The starting design is a 72-residue minibinder that lays its second helix against a helical patch on a monooxygenase from Paracoccus. All structures and binding effects described here are computed, not measured.

Target sequence: MQLIVRYTHADPATFRTAFDADAEDRGRNGLTLLQLWREDDGHSWALFQVGNPKAARDYLKGAAAVFAAQAGVTATDAHFVETV

Starting design: SFSEEEKAAILAEADAFFDGIEQGLKEFVAEKIAESGGGEEKRALEEFEDDFVVPNKYVHALLKMILRQLLQ

In the middle of the interface, binder Val53, Val54, Lys57, Tyr58, Ala61 and Met65 rest on a stretch of the target running from Asp58 to Gln70. Salt bridges flank this region. Binder Asp50 pairs with target Lys54, binder Lys64 and Arg68 with target Asp25, and Asp15 and Asp19 of the binder's first helix with target Arg28. Each step makes substitutions in the best binder so far, called the parent sequence, and is compared with it.

Step 1 is Glu31Ala+Glu49Leu. Binder Glu31 has no stable contact with the target, and Glu49 only grazes target Lys54. The variant ranks far worse, and no reliable binding pose is found. Removing negative charge near that lysine may contribute, but such marginal contacts hardly explain so large a loss.

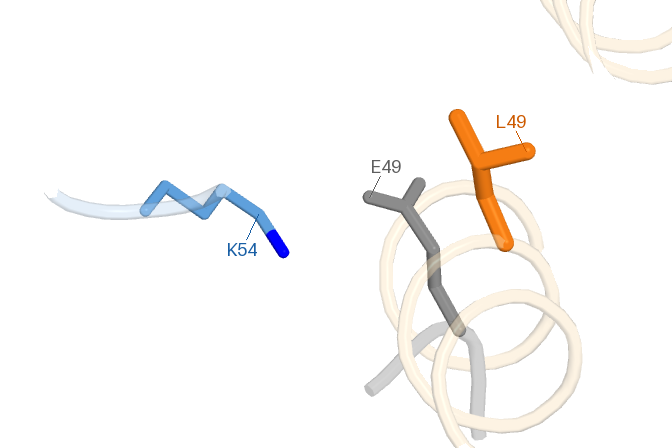
Glu49Leu beside target Lys54, with the old side chain gray, the new one orange and the target's residues blue. These views use one predicted model apiece and draw its polar contacts as dashes; the text goes by what most predictions agree on, which may be fewer bonds.

Step 2, Lys57Ser+Tyr58Gln, alters the middle of the second helix. Lys57 hydrogen-bonds to target Asn29 and lies against target Asp58 and Tyr59, while binder Tyr58 covers target Gly62, Ala65 and Val66. Predicted binding is greatly reduced, and the binder cannot be placed with confidence. Glycine and alanine leave a shallow surface for a bulky partner to cover, which these smaller polar replacements probably cannot do.

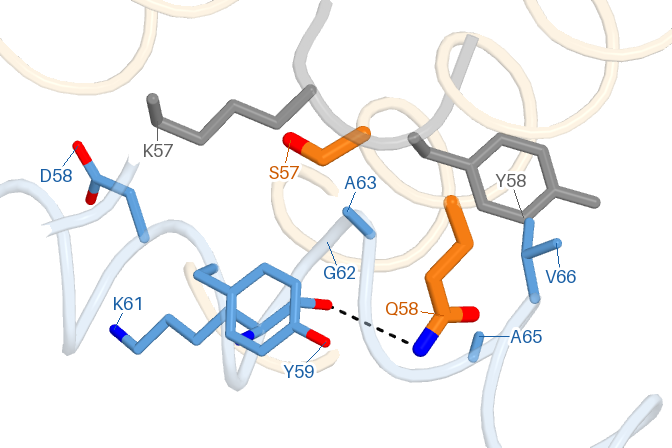
Lys57Ser and Tyr58Gln, with target residues including Asp58, Tyr59, Gly62 and Val66.

In step 3, Ser36Ala+Ala61Met, the serine is out of contact and the alanine touches target Ala63 and Val66. The result is a better predicted binder and becomes the parent sequence. Met61 keeps those partners and also reaches target Asp25 and Tyr59, while binder Tyr58 shifts from target Ala65 to Ala63. The long, flexible nonpolar side chain plausibly fills space that alanine leaves empty, although Ala36, still out of contact, could share the credit.

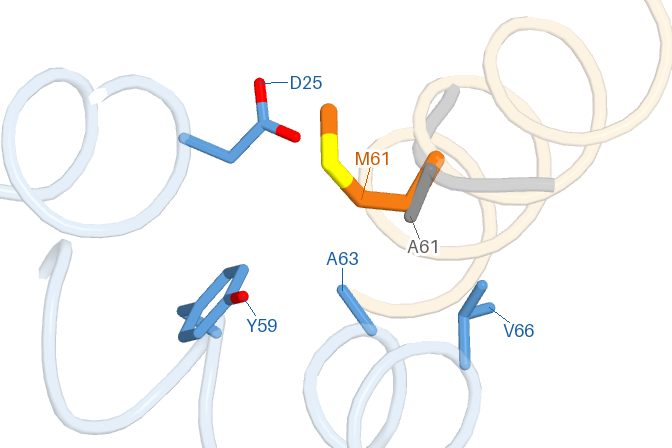
Ala61Met with target Asp25, Tyr59, Ala63 and Val66.

Step 4 tests Asn56Leu+Lys57Ile. Asn56 does not engage the target, and Lys57 now contacts target Asn29 and Asp58. Predicted binding is essentially unchanged, so the parent sequence stays. Leu56 makes no contact, and Ile57 gives up the hydrogen bond to lie against target Asp58, Tyr59, Gly62 and Ala63. Binder Tyr58 loses its contact with target Ala63, so gains and losses may cancel.

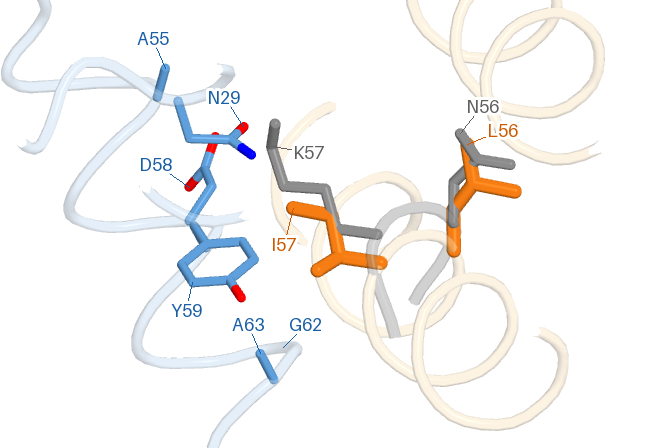
Asn56Leu and Lys57Ile, with target residues including Asn29, Asp58, Tyr59 and Ala63.

Step 5 makes Met65Phe+Arg68Lys, where the methionine rests on target Val66 and Gln70 and the arginine pairs with target Asp25. This variant ranks worse. Phe65 keeps the same neighbors, but Lys68 holds no lasting contact, and binder Tyr58 again leaves target Ala63. The lost salt bridge is a likely cause, since lysine keeps the charge but lacks arginine's reach and broad hydrogen-bonding end.

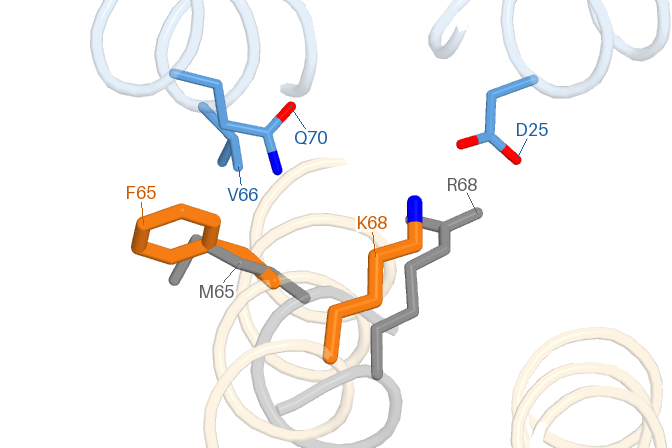
Met65Phe and Arg68Lys with target Asp25, Val66 and Gln70.

Step 6 is Glu49Asp+Asp50Asn. In the parent sequence both acids form salt bridges with target Lys54, and Asp50 also lies near the like-charged target Asp58. The substitutions give a poorer predicted binder. The shorter Asp49 only brushes the lysine, and neutral Asn50 offers it just a hydrogen bond. The lost charge pairing appears to outweigh any relief from repulsion.

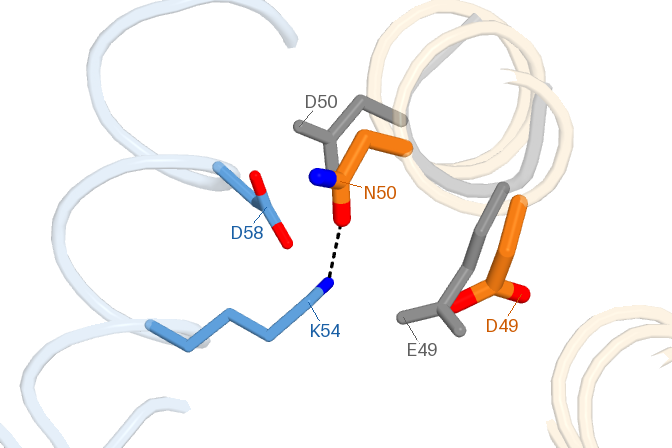
Glu49Asp and Asp50Asn with target Lys54 and Asp58.

Step 7, Leu25Phe+Ala34Glu, changes first-helix positions that do not touch the target. The variant ranks about level with the parent sequence and is not adopted. Neither new side chain reaches the target, consistent with an interface left as it was.

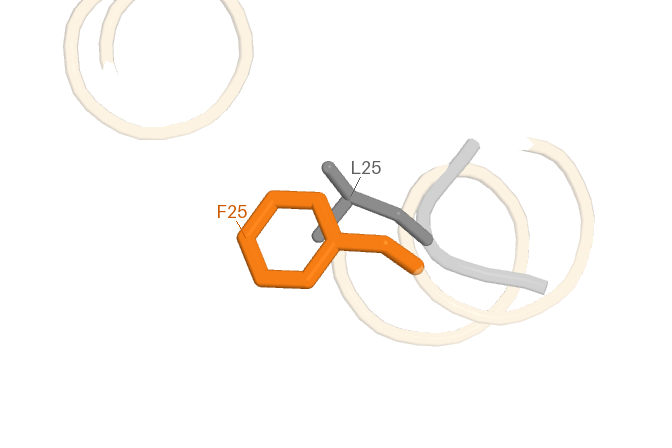
Leu25Phe, with no target residue close enough to be drawn.

Step 8 combines Ala16Ser, at a position without target contact, with Lys57Ile, replacing the lysine that meets target Asn29 and Asp58. Predicted binding falls sharply, and no dependable pose emerges. Because Ile57 is tolerated in step 4, suspicion falls on Ser16 or on the combination. Serine favors helices less than alanine and might unsettle the first helix next to binder Asp15.

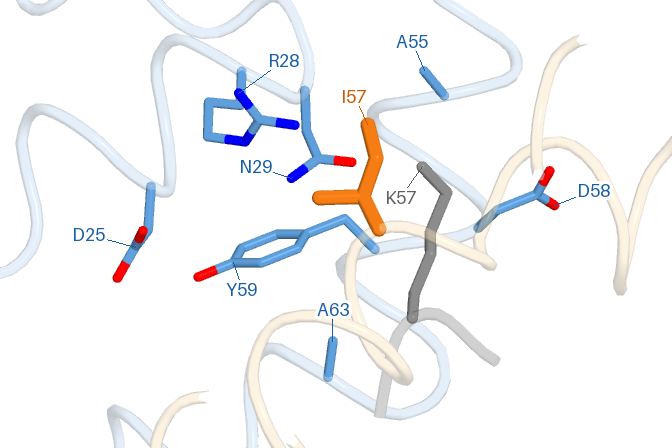
Lys57Ile laid onto the parent sequence's pose, with target residues including Asn29, Asp58, Tyr59 and Ala63.

In step 9, Gly20Asp+Leu25Phe, neither original residue contacts the target. Predicted binding is improved, and both substitutions are carried forward. The new residues also stay clear of the target, and the only interface change is that binder Lys64 no longer sits near the like-charged target Arg28. The contacts say little about the gain. Replacing a flexible glycine may steady the first helix, but Asp20 is not tested alone.

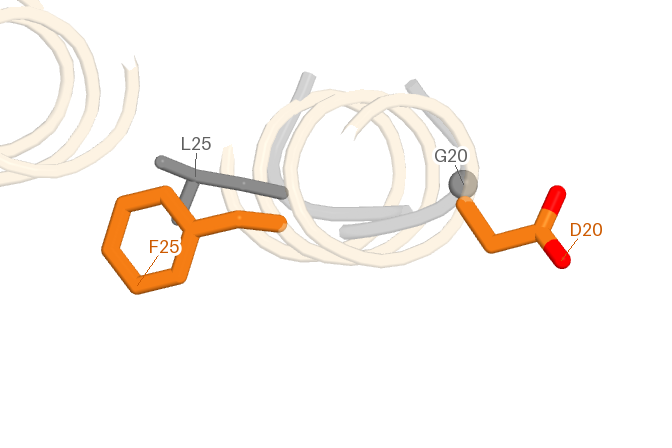
Gly20Asp and Leu25Phe, with no target residue near enough to appear.

Step 10 introduces Val54Leu+Met61Arg. The valine lies against target Asp58 and Lys61, and the methionine against target Asp25, Tyr59, Ala63 and Val66. The variant is a poorer predicted binder. Leu54 keeps valine's partners, while Arg61 forms salt bridges with target Asp22 and Asp25 and hydrogen bonds with target Tyr59 and Gln70. Elsewhere, binder Glu49 loses its salt bridge and binder Lys64 returns near target Arg28. The new polar contacts may not repay the cost of stripping water from a charge in a partly nonpolar site, though Leu54 could also be responsible.

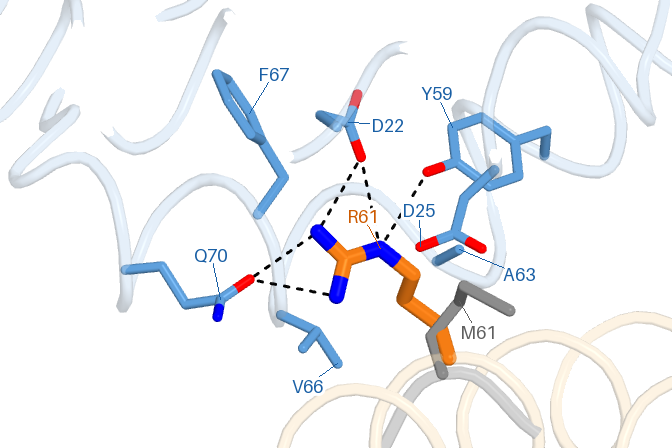
Met61Arg, with target residues including Asp22, Asp25, Tyr59 and Gln70.

Step 11 is Tyr58His+Leu62Gln. Binder Tyr58 covers target Gly62, Ala63 and Val66, and Leu62 lightly touches that same valine. The variant ranks much worse, with no convincing placement on the target. Both replacements are more polar and probably suit this nonpolar patch badly.

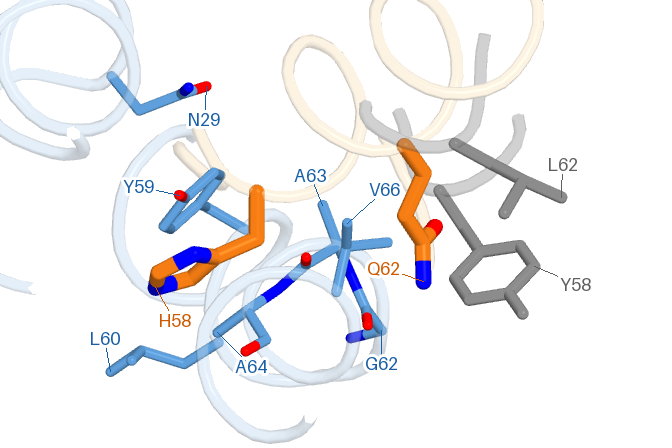
Tyr58His and Leu62Gln laid onto the parent sequence's pose, with target residues including Gly62, Ala63 and Val66.

Step 12 applies Ala14Val+Pro55Val+Lys57Ile. Of the original residues only Lys57 engages the target, at Asn29 and Asp58. This is a better predicted binder, and it becomes the parent sequence. Ile57 spreads over target Asp58, Tyr59, Gly62 and Ala63, while neither new valine makes contact. Binder Glu49 loses its salt bridge, but binder Asp15 and Asp50 no longer lie near target Glu24 and Asp58, respectively. Since Ile57 brings no gain in steps 4 and 8, its context probably matters. Removing proline, which cannot donate a backbone hydrogen bond, may let the second helix seat it better.

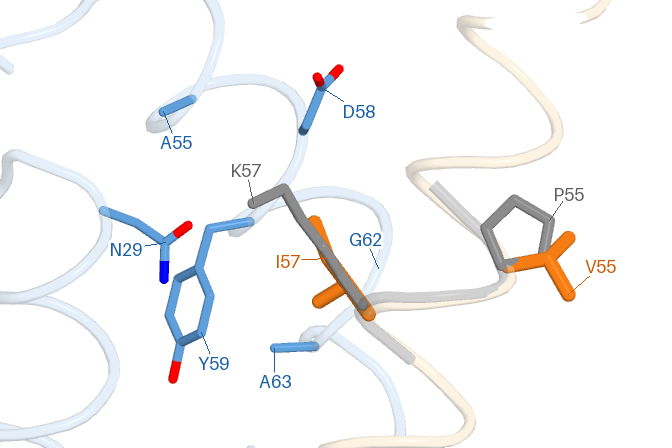
Pro55Val and Lys57Ile, with target residues including Asp58, Tyr59, Gly62 and Ala63.

In step 13, Val53His+Ile57His, the valine touches target Asp58 and the isoleucine spans target Asp58, Tyr59, Gly62 and Ala63. Predicted binding is much reduced. His53 still meets target Asp58, but His57 retains only target Tyr59 and Ala63. Binder Met61 also loses target Tyr59, and binder Leu62 loses target Val66. Flat, polar rings seem to fit here less closely than branched hydrocarbon side chains.

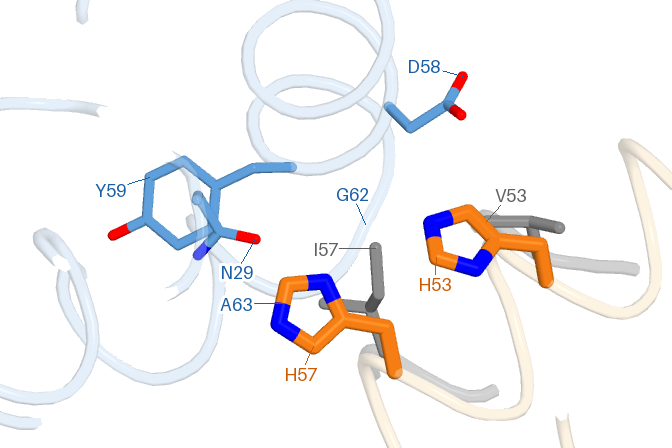
Val53His and Ile57His, with target residues including Asp58, Tyr59, Gly62 and Ala63.

Step 14 tests Asp15Phe+Tyr58Phe. Asp15 forms a salt bridge with target Arg28 while lying near the like-charged target Asp25, and binder Tyr58 rests on target Gly62 and Val66. A far poorer predicted binder results. Phe58 preserves the ring's contacts, but Phe15 leaves the target, and binder Met61 and Arg68 both lose target Asp25. Disruption around that aspartate and target Arg28 seems the likelier cause, although a role for the tyrosine hydroxyl is not excluded.

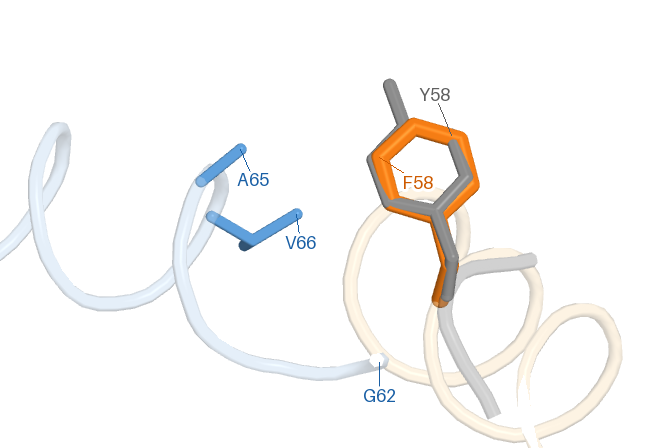
Tyr58Phe with target Gly62, Ala65 and Val66.

Step 15, Ile57Lys+Met61Ala, restores the starting residues at positions that together cover target Asp25, Asp58, Tyr59, Gly62, Ala63 and Val66. It ranks worse. Lys57 regains its hydrogen bond to target Asn29 but otherwise touches only target Asp58, and Ala61 reaches just target Ala63 and Val66. This suggests that the broader packing of isoleucine and methionine together is worth more than that hydrogen bond.

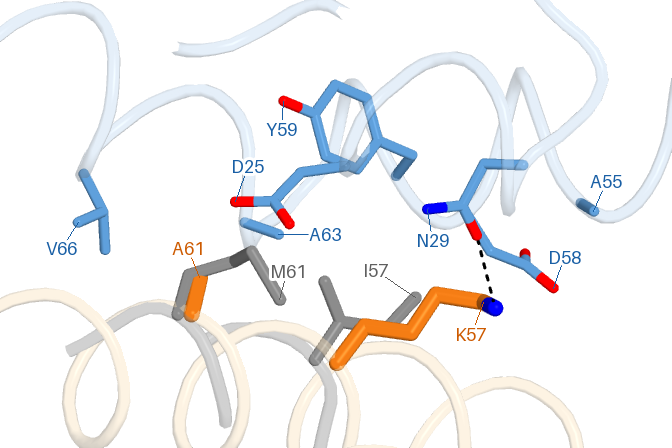
Ile57Lys and Met61Ala, with target residues including Asp25, Asn29, Tyr59 and Val66.

Step 16 makes Asp50Arg+Arg68Tyr, replacing the salt-bridge partners of target Lys54 and Asp25, respectively. Predicted binding drops steeply, and the complex has no trustworthy pose. Arg50 would set a positive charge against the lysine, and Tyr68 has no charge to offer the aspartate, so both ends of the interface probably suffer.

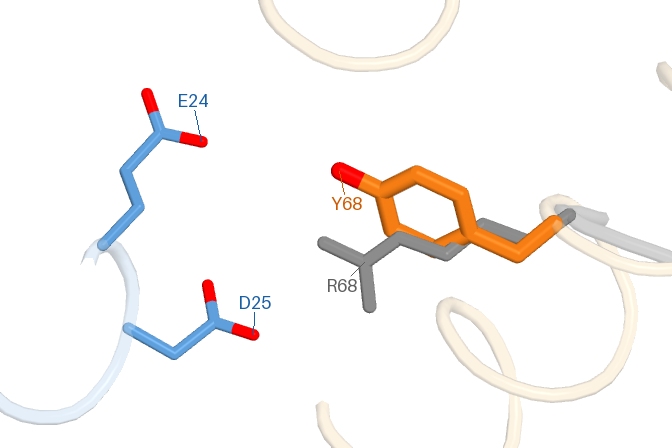
Arg68Tyr laid onto the parent sequence's pose, with target Glu24 and Asp25.

Step 17 is Val53Tyr+Ile57Val+Tyr58Asn. Val53 touches target Asp58, Ile57 covers target Asp58, Tyr59, Gly62 and Ala63, and binder Tyr58 lies on target Gly62 and Val66. The variant ranks far below the parent sequence. Tyr53 turns to target Lys54, and the shorter Val57 no longer reaches target Asp58. Asn58 hydrogen-bonds to the backbone of target Gly62 but loses target Val66. The reduced nonpolar cover probably costs more than the new bond returns.

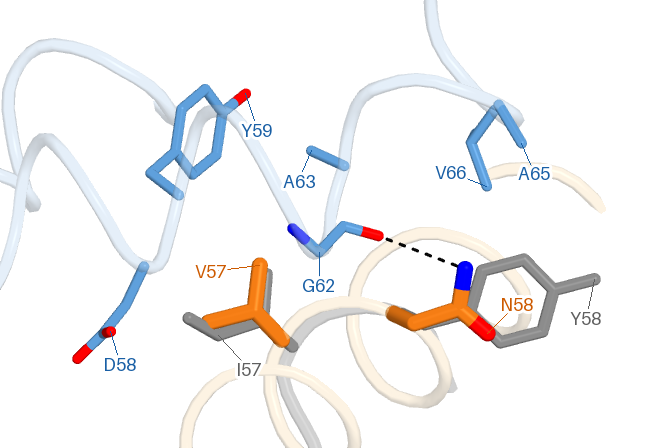
Ile57Val and Tyr58Asn, with target residues including Asp58, Gly62 and Val66.

In step 18, Ile57Thr+Lys64Arg, the isoleucine has those same partners and the lysine pairs with target Asp25. Predicted binding is greatly reduced. Thr57 touches only target Ala63, and binder Met61 loses target Tyr59 and Val66. Arg64 bridges to target Glu24 as well as Asp25, but presses against the like-charged target Arg28. Thinner central packing and this repulsion could each contribute.

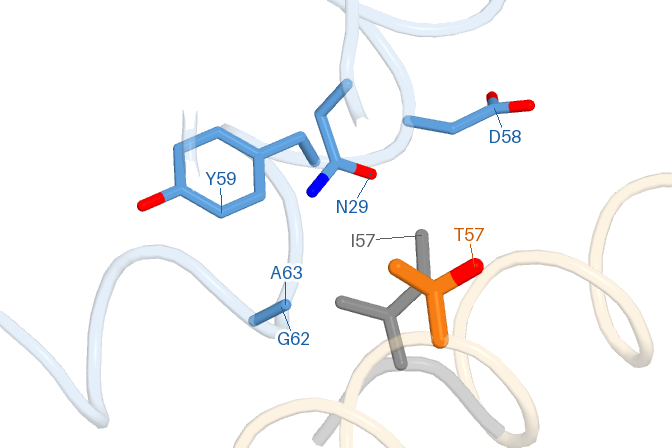
Ile57Thr, with target residues including Asp58, Tyr59, Gly62 and Ala63.

Step 19 introduces Asp15Asn+Met65Gln+Gln69Tyr. Asp15 pairs with target Arg28 near target Asp25, Met65 rests on target Val66 and Gln70, and Gln69 is out of contact. Predicted binding is about the same, and the parent sequence is retained. Asn15 stays against target Arg28, shedding both the salt bridge and the repulsion from target Asp25. Gln65 trades its contact with target Val66 for a hydrogen bond to target Gln70, and Tyr69 makes no contact. These exchanges may roughly balance.

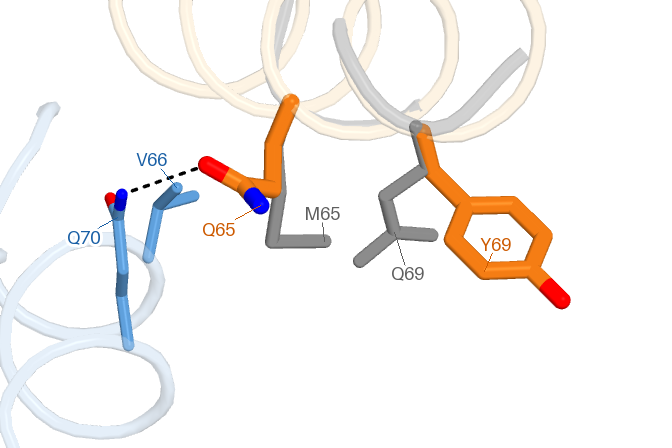
Met65Gln and Gln69Tyr with target Val66 and Gln70.

The best design overall is the one from step 12, carrying Ala14Val+Gly20Asp+Leu25Phe+Ser36Ala+Pro55Val+Lys57Ile+Ala61Met. It is a far better predicted binder than the starting design, and its interface is modelled with confidence.

Final design: SFSEEEKAAILAEVDAFFDDIEQGFKEFVAEKIAEAGGGEEKRALEEFEDDFVVVNIYVHMLLKMILRQLLQ

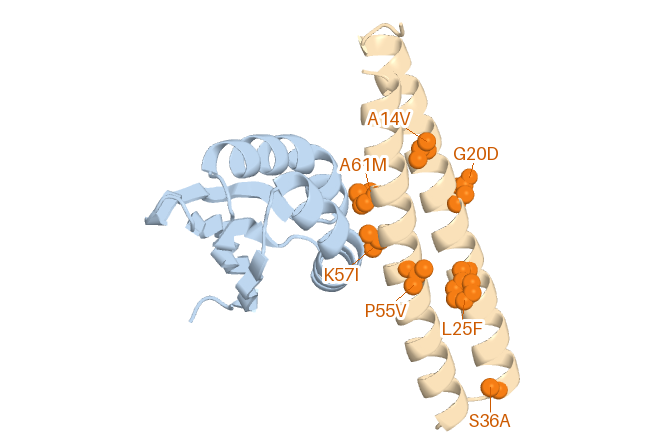
The final complex, with the target pale blue, the binder pale orange and the side chains that differ from the start as orange spheres.

For this target, the predictions favor a helix that lays substantial, largely nonpolar side chains across target Tyr59, Gly62, Ala63 and Val66. Binder Ile57, Tyr58 and Met61 form that center, supported by Val53, Val54, Leu62 and Met65. Every variant that replaces Tyr58 ranks far worse, as do those that exchange Ile57 for histidine, valine or threonine, and variants with alanine or arginine in place of Met61 also fall behind. Each includes other substitutions, so these preferences are inferred from the pattern.

Around the center, the predictions favor complementary charges, with an acid at binder position 50 for target Lys54, and binder Lys64 and Arg68 for target Asp25. Binder position 15 appears to suit a small polar side chain against target Arg28, either aspartate or asparagine, while position 65 accepts glutamine in the combination tried. Replacing glycine and proline within the binder's helices accompanies predicted gains and may help indirectly. The changes to avoid are shrinking the central side chains, trading their packing for polar contacts, removing the salt bridges at binder positions 50 and 68, and placing positive charge against target Lys54 or Arg28.